# A nanobody against a bacterial MaoC-like acyl dehydratase

An arginine lies on a β-strand of this bacterial MaoC-like acyl dehydratase, in a site it shares with glutamates, a tryptophan and several loop residues. The binder is a nanobody (VHH), numbered sequentially along its chain and not by an antibody scheme. All structures and changes in binding described here come from calculation, and none has been measured.

Target sequence: MEIGEVLPEFTCPPVTRTQLALFAGASGDHNPIHVDEDAAKASGLPGAIIHGMLSMAVLGQLVTGWVPQKNLRSFATRFAAMNYPGDAIICRGKVVGKCQEGGENLVDLELEAWNSRGEKTLAGSARVMLS

Starting nanobody: QVQLQESGGGLVQPGGSLRLSCAASGSLSDPDLNGWYRQPPGKQREWVATILSNGRTYYADSVKGRFAISRDNAKNTVYLQMNDLKPEDTAVYYCNANDMSYNSWGQGTQVTVSS

The predicted pose of the binder on its target:
């Protein structure tokens, strides 16, 4: 892997309201801004929004689809904009650093998620071991 | 560096059609996203349509069924076919191409739907 080399892209199809309801149940995050349009609008949002944790999990699949999960040494994200039901999520990654520690070859990644409306929704970083 | 040039705008009567083109030049790989946006008079720019590198397309509700985005990779050109145009479609239309390496915008082309 060369610095500047991009990972294969990963695209998650649009998240449905049914998927949000299921995620709310499974995650325990029942905040009504994720499932109730009127509650989201009352909170000053244009409508219901996708859980931040679900968006993070989608971006993580870019990395775990590229390397085994056991090779993922760190993964962090910062939220930049919201995703709404009906948005597709496009995940991207680029090699920004390389190092060697304890005989392991480590690669540092810059990660991004964008929605199908052309907004960057997550900025992230990861460190992975390659062999 | 990627440069984008829109063309195909103009004046059209309600119910008419236009086809916008967005030609890309410079060194590029296929972008992850190609999009069309528009800025109506006195309003903020709004998203219209997106085509992904895998060919999937997405549309704003206001244009679904009337507009179609497509891409010709051999010509490095993205199109927006606009049918059944309405006065509220009047705007400057901008194209965008972006991936991990760049985020480029065109200069815009005026579409006016009147009379």
């Amino acid at each position: 892997m060369e610095i500047g080399e991009v990972l294969p892209e990963f695209t998650c199809p649009p998240v449905t309201r049914t998927q949000l309801a299921l995620f709310a149940g499974a995650s325990g995050d029942h905040n009504p801004i994720h499932v109730d349009e009127d509650a989201a609008k009352a909170s000053g949002l244009p409508g219901a929004i996708i859980h931040g944790m679900l968006s993070m999990a989608v971006l993580g699949q870019l990395v775990t689809g590229w390397v085994p999960q056991k090779n993922l040494r760190s993964f962090a994200t910062r939220f930049a904009a919201m995703n709404y039901p009906g948005d597709a999520i496009i995940c991207r990654g680029k090699v920004v650093g390389k190092c060697q520690e304890g005989g392991e070859n480590l690669v540092d990644l810059e990660l991004e998620a964008w929605n199908s409306r052309g907004e960057k929704t997550l900025a992230g970083s990861a460190r992975v071991m390659l062999s | 560096q990627v440069q984008l040039q829109e063309s195909g705008g103009g004046l059209v009567q309600p119910g008419g059609s236009l086809r916008l083109s967005c030609a890309a030049s410079g060194s590029l790989s296929d972008p992850d996203l190609n999009g069309w946006y528009r800025q109506p008079p006195g309003k903020q720019r709004e998203w219209v349509a997106t085509i992904l590198s895998n060919g999937r397309t997405y549309y704003a509700d206001s244009v679904k069924g009337r507009f179609a985005i497509s891409r010709d990779n051999a010509k490095n050109t993205v199109y927006l076919q606009m049918n059944d145009l309405k006065p509220e479609d009047t705007a400057v239309y901008y194209c965008n191409a972006n991936d991990m390496s760049y985020n480029s915008w065109g200069q815009g082309t005026q579409v006016t739907v009147s009379s």

In the starting model, the target's R92 is met by D32 of the binder's CDR1 and by N98 and M100 of CDR3, while L33 rests against the target's I90 and W114. CDR2 reaches the target's E9, P14, A88, I90 and S116. Each variant is built on the working design, the best one so far, and is compared with it.

## The CDR2 edge

S53R is predicted to strengthen binding. The binder's serine in CDR2 forms a hydrogen bond with the target's E9, and the arginine turns this into a salt bridge. A long, positively charged side chain is a natural partner for a loop glutamate, which probably accounts for the gain. S53R enters the working design.

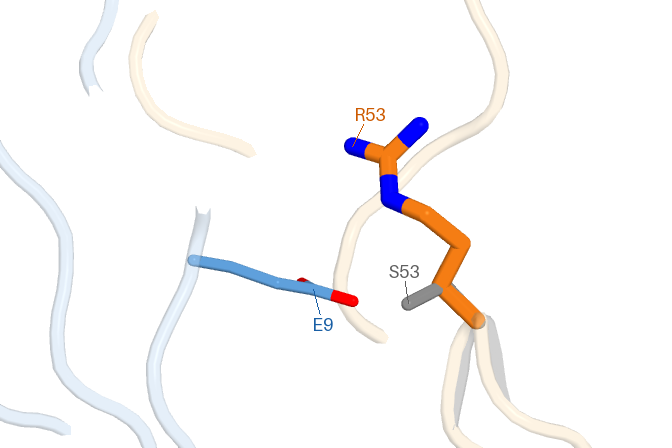
S53R beside the target's E9, with the old side chain in gray, the new one in orange and target residues in blue. Here and below, any dashes link polar atoms that lie close in one sampled model; some don't hold up in repeat predictions, and the text doesn't count them.

N54K/Y58F scores above the working design. Neither asparagine nor lysine at binder position 54 holds a lasting contact with the target, and F58 lies against the target's P14, A88 and S116 just as the tyrosine does. Nearby, the binder's T50 settles against S116 and its R56 against P14, while W47 loses touch with S116. The ring evidently fits this largely nonpolar patch without a hydroxyl, but the gain cannot be assigned to either mutation. Both are carried forward.

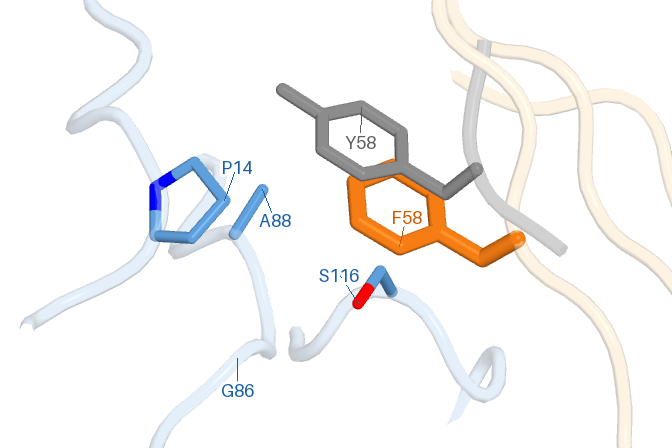
Y58F with the target's P14, G86, A88 and S116.

T50V/F58W underperforms badly in silico. In the working design, T50 hydrogen-bonds to the backbone of the target's S116, and F58 covers P14, A88 and S116. The variant cannot be placed reliably on the target, so its contacts are unknown. Valine lacks the threonine hydroxyl and tryptophan may be too bulky for the patch, and either could be responsible. The pair is dropped.

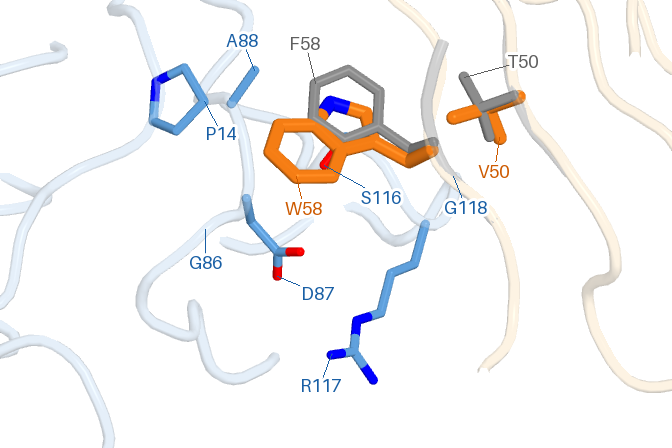
T50V/F58W laid onto the earlier design's pose, near the target's P14, A88, S116 and R117.

## The R92 strand and the S116 loop

The calculation strongly disfavors D32F/S101G. The binder's D32 forms a salt bridge with the target's R92 while sitting near the like-charged E9, and S101 only grazes the target's V6. No dependable binding mode emerges for the variant. A large nonpolar ring may be a poor match for these charged neighbors, and glycine may loosen CDR3, but the two effects are not separated. Neither mutation is kept.

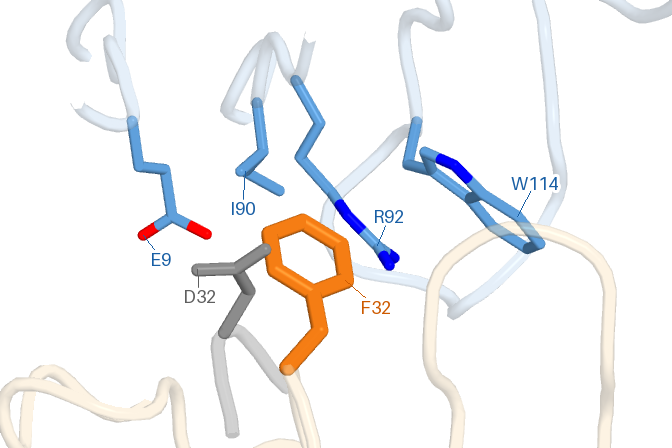
D32F with the target's E9, I90, R92 and W114.

T50I is predicted to diminish binding sharply. The threonine both touches the target's S116 and hydrogen-bonds to its backbone, whereas the isoleucine variant has no well-defined position on the target. Isoleucine, like the earlier valine, keeps the branched shape but offers no hydroxyl. This suggests that the hydrogen bond matters, although extra bulk may also contribute here. T50 stays.

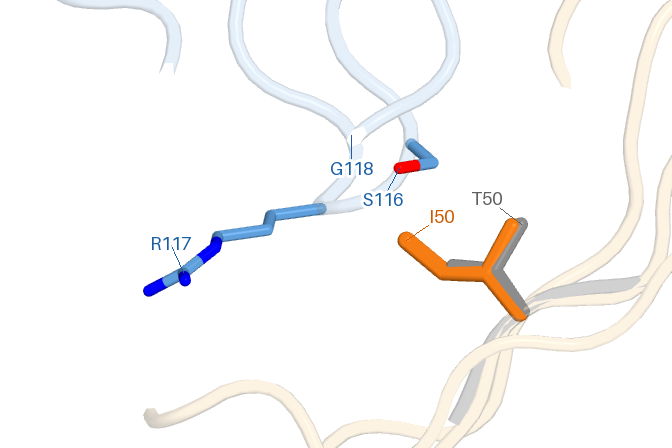
T50I laid onto the earlier design's pose, beside the target's S116, R117 and G118.

L33S/N98L scores far below the working design. The binder's L33 contacts the target's I90 and W114, and N98 hydrogen-bonds to R92 while leaning on W114. The modelled placement of the variant is too uncertain to show what replaces these contacts. It gives up a hydrophobic side chain at one position and a hydrogen-bonding amide at the other, and either loss might explain the result. It is set aside.

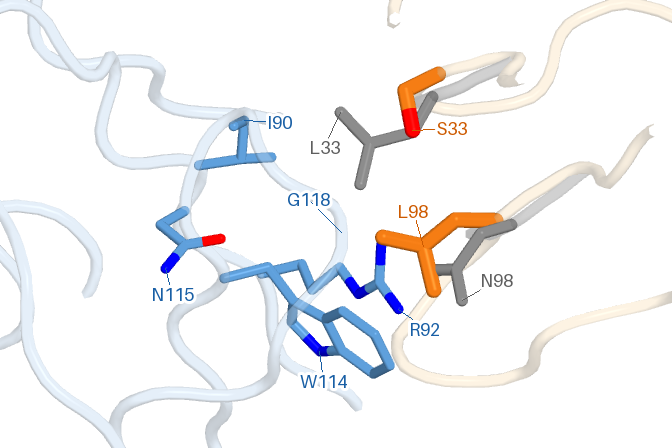
L33S/N98L laid onto the earlier design's pose, near the target's I90, R92 and W114.

With D99V, predicted binding weakens greatly. The backbone of the binder's D99 hydrogen-bonds to the target's R92, but V99 makes only glancing contact there, and the binder's D32 comes to rest more closely against the arginine. Valine has the same backbone groups, so the effect is probably indirect: its branched side chain may reshape CDR3. Removing a negative charge near R92 could add to the cost. D99 is retained.

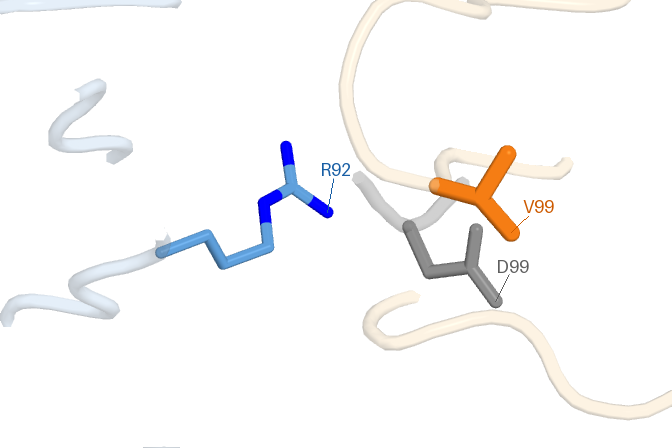
D99V next to the target's R92.

## CDR1 and CDR2 along E9, P14 and I90

R53H underperforms by a wide margin in silico. The salt bridge with the target's E9 gives way to a hydrogen bond and close contact from the histidine ring. Added contacts from the binder's D32 to R92 and from W47 to S116 do not make up for it. Histidine is shorter and mostly uncharged at neutral pH, so this result and the one for serine both point to a preference for positive charge with reach. R53 remains.

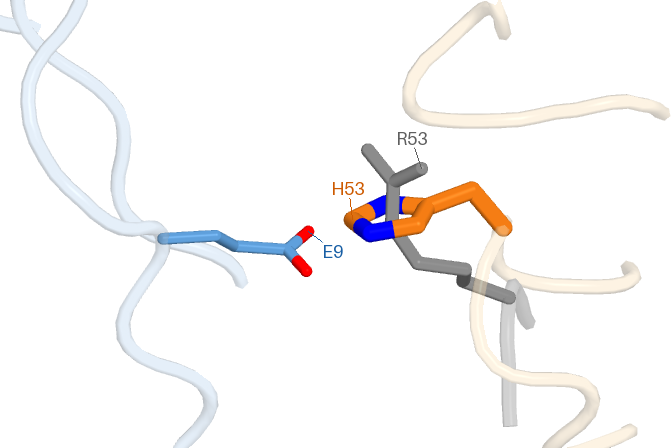
R53H opposite the target's E9.

F58I is heavily disfavored by the calculation. The phenylalanine spans the target's P14, A88 and S116, and with isoleucine the complex has no trustworthy geometry. Hydrophobicity alone therefore seems insufficient. Tyrosine and phenylalanine both present a flat six-membered ring, which may lie against the proline better than a branched chain can. The working design keeps F58.

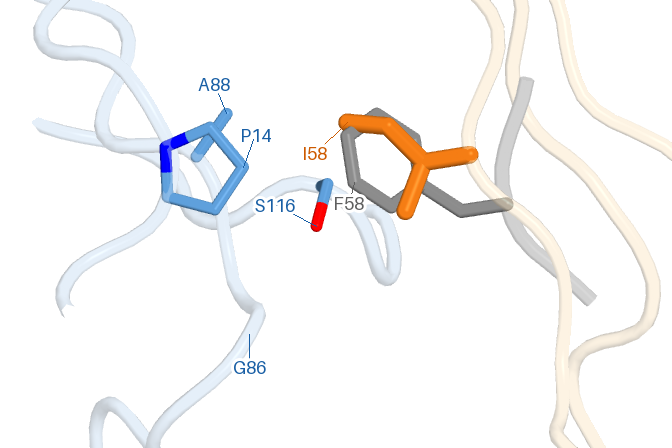
F58I with the target's P14, G86, A88 and S116.

L33A/K54V is predicted to weaken binding substantially. Alanine is probably too short to match the leucine's contacts with the target's I90 and W114, while K54 has no persistent target contact to lose. That makes position 33 the more natural suspect, but the variant cannot be docked with confidence and neither mutation is isolated. Both are discarded.

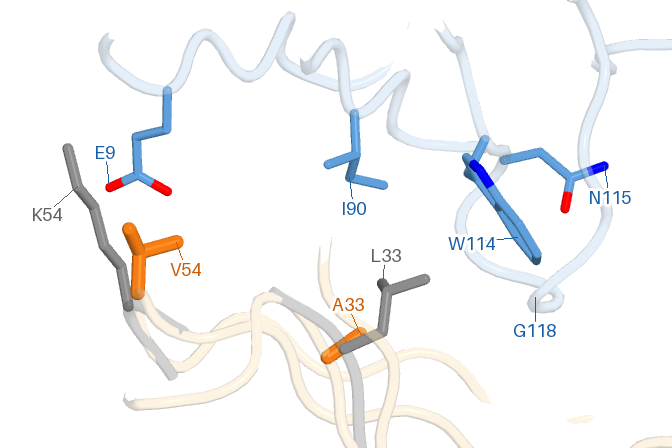
L33A/K54V laid onto the earlier design's pose, near the target's E9, I90 and W114.

D32S is predicted to boost binding. The aspartate pairs with the target's R92 but brings a negative charge close to E9. Serine gives up the salt bridge, hydrogen-bonds to both residues and fits against R92. A small, neutral, polar side chain seems to suit a position between opposite charges better than an acid does, even though the binder's D99 now lies near E9. D32S joins the working design.

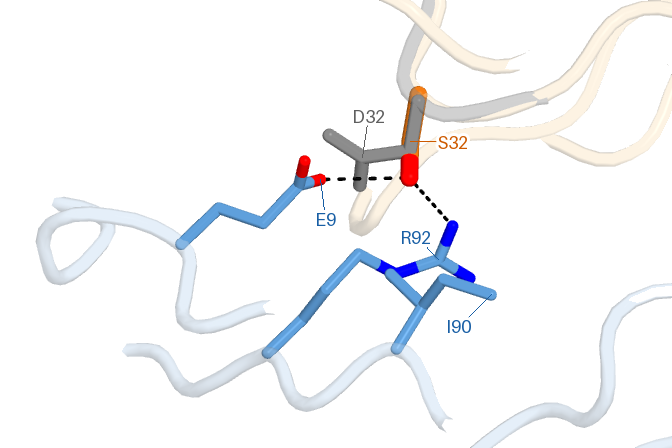
D32S with the target's E9, I90 and R92.

L33V/T50I falls far below the updated working design in the calculation. In that design, L33 only brushes the target's I90, R92 and N115, while T50 retains its hydrogen bond to the S116 backbone. The variant yields no credible arrangement of the two proteins. Because T50I alone is already very unfavorable, little can be concluded about valine at position 33. The pair is not adopted.

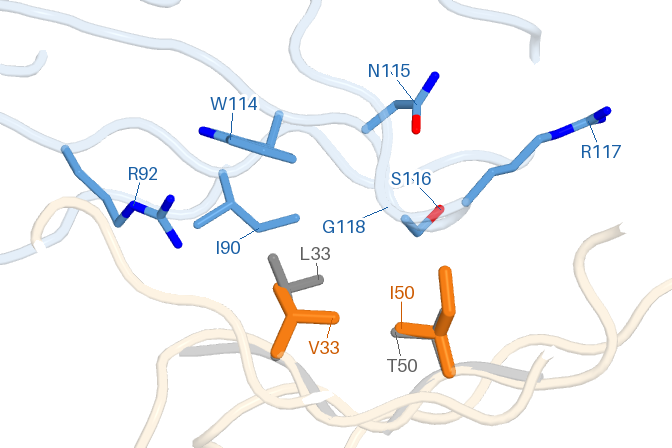
L33V/T50I laid onto the earlier design's pose, near the target's I90, R92, N115 and S116.

## The face around W114

For M100W/N103M, the calculation predicts much weaker binding. The binder's M100 stretches across the target's V6, R92, G93, K94, E110 and E112. Tryptophan keeps most of these neighbors, losing V6 and adding L111, and M103 sits against the target's W114, which the asparagine scarcely reaches. The nanobody also shifts on the target. A rigid indole may fit less well than a flexible methionine, though M103 could also drive the movement. Neither is carried forward.

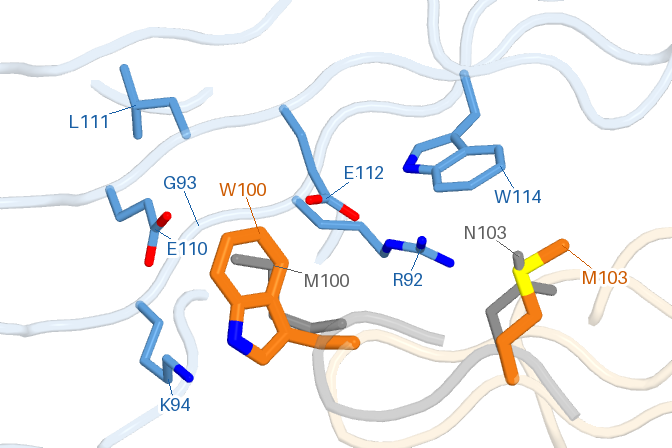
M100W/N103M with the target's R92, K94, E110, L111, E112 and W114.

R56Y/N98R underperforms the working design in silico. Y56 touches the target's P14, as the arginine does. R98 stays against W114 and trades the hydrogen bond to R92 for a salt bridge with E112 and a hydrogen bond to the G118 backbone. The binder's D99 gains a salt bridge with R92, but S32 moves its close contact from R92 to W114, and R53 approaches the like-charged R92. This rearrangement may outweigh the new bonds, although neither mutation can be singled out. The working design is unchanged.

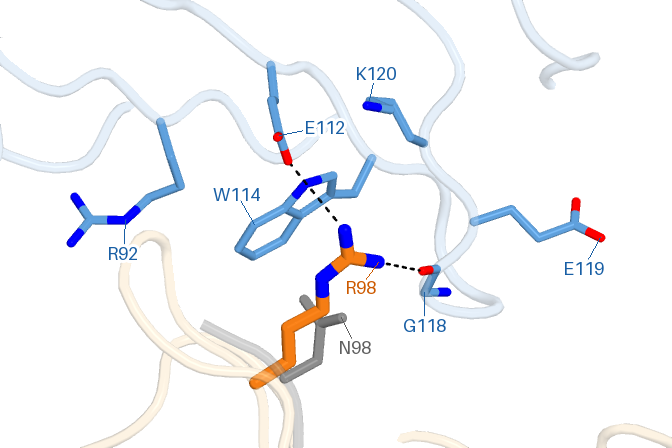
N98R with the target's R92, E112, W114 and G118.

L33S on its own scores far below the working design. The leucine makes only light contact with the target's I90, R92 and N115, and serine holds no stable contact at all. The binder's Y37 also loses a hydrogen bond to the backbone of the target's R117, and T50 fits less closely against S116. L33 may therefore support the surrounding binding surface, which would agree with the poor results of the other variants that shrink it. The leucine is kept.

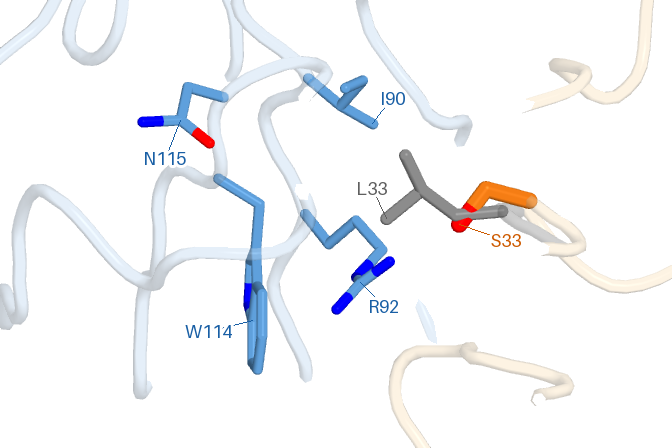
L33S with the target's I90, R92, W114 and N115.

## The interface as a whole

The best design carries D32S/S53R/N54K/Y58F. It is predicted to bind far better than the starting nanobody, with moderate confidence in the modelled interface.

Final nanobody: QVQLQESGGGLVQPGGSLRLSCAASGSLSDPSLNGWYRQPPGKQREWVATILRKGRTFYADSVKGRFAISRDNAKNTVYLQMNDLKPEDTAVYYCNANDMSYNSWGQGTQVTVSS

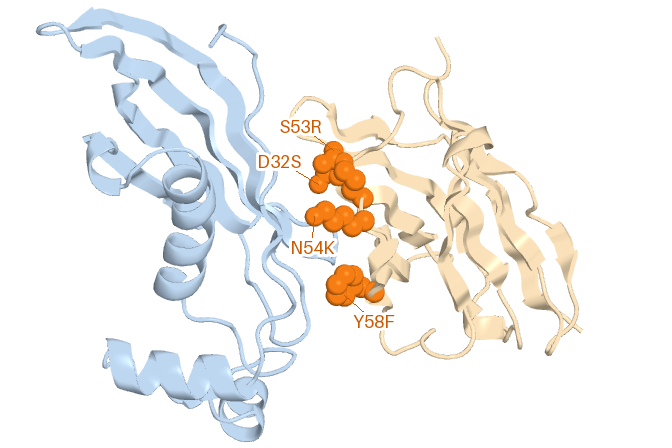
The final complex, with the target in pale blue, the binder in pale orange and side chains that differ from the start as orange spheres.

Around the target's E9 and R92, the predictions favor arginine at binder position 53 to pair with the glutamate, and a small neutral hydrogen-bonding side chain at 32 to serve both residues. They favor keeping D99, whose backbone binds R92. N98 and M100 also carry this part of the interface, although their replacements are tested only in pairs. On the other side, the models prefer a threonine at 50 for the target's S116 backbone, a phenylalanine-like ring at 58 over P14 and A88, and a full-sized leucine at 33. The binder's L52 against I90, and Y37 and W47 against R117, complete the surface but remain untested.

The calculations argue against nonpolar replacements at 50, histidine at 53, isoleucine at 58, valine at 99 and serine at 33. Evidence against large rings at 32 and 100, or tryptophan at 58, is less direct because it comes only from paired mutations.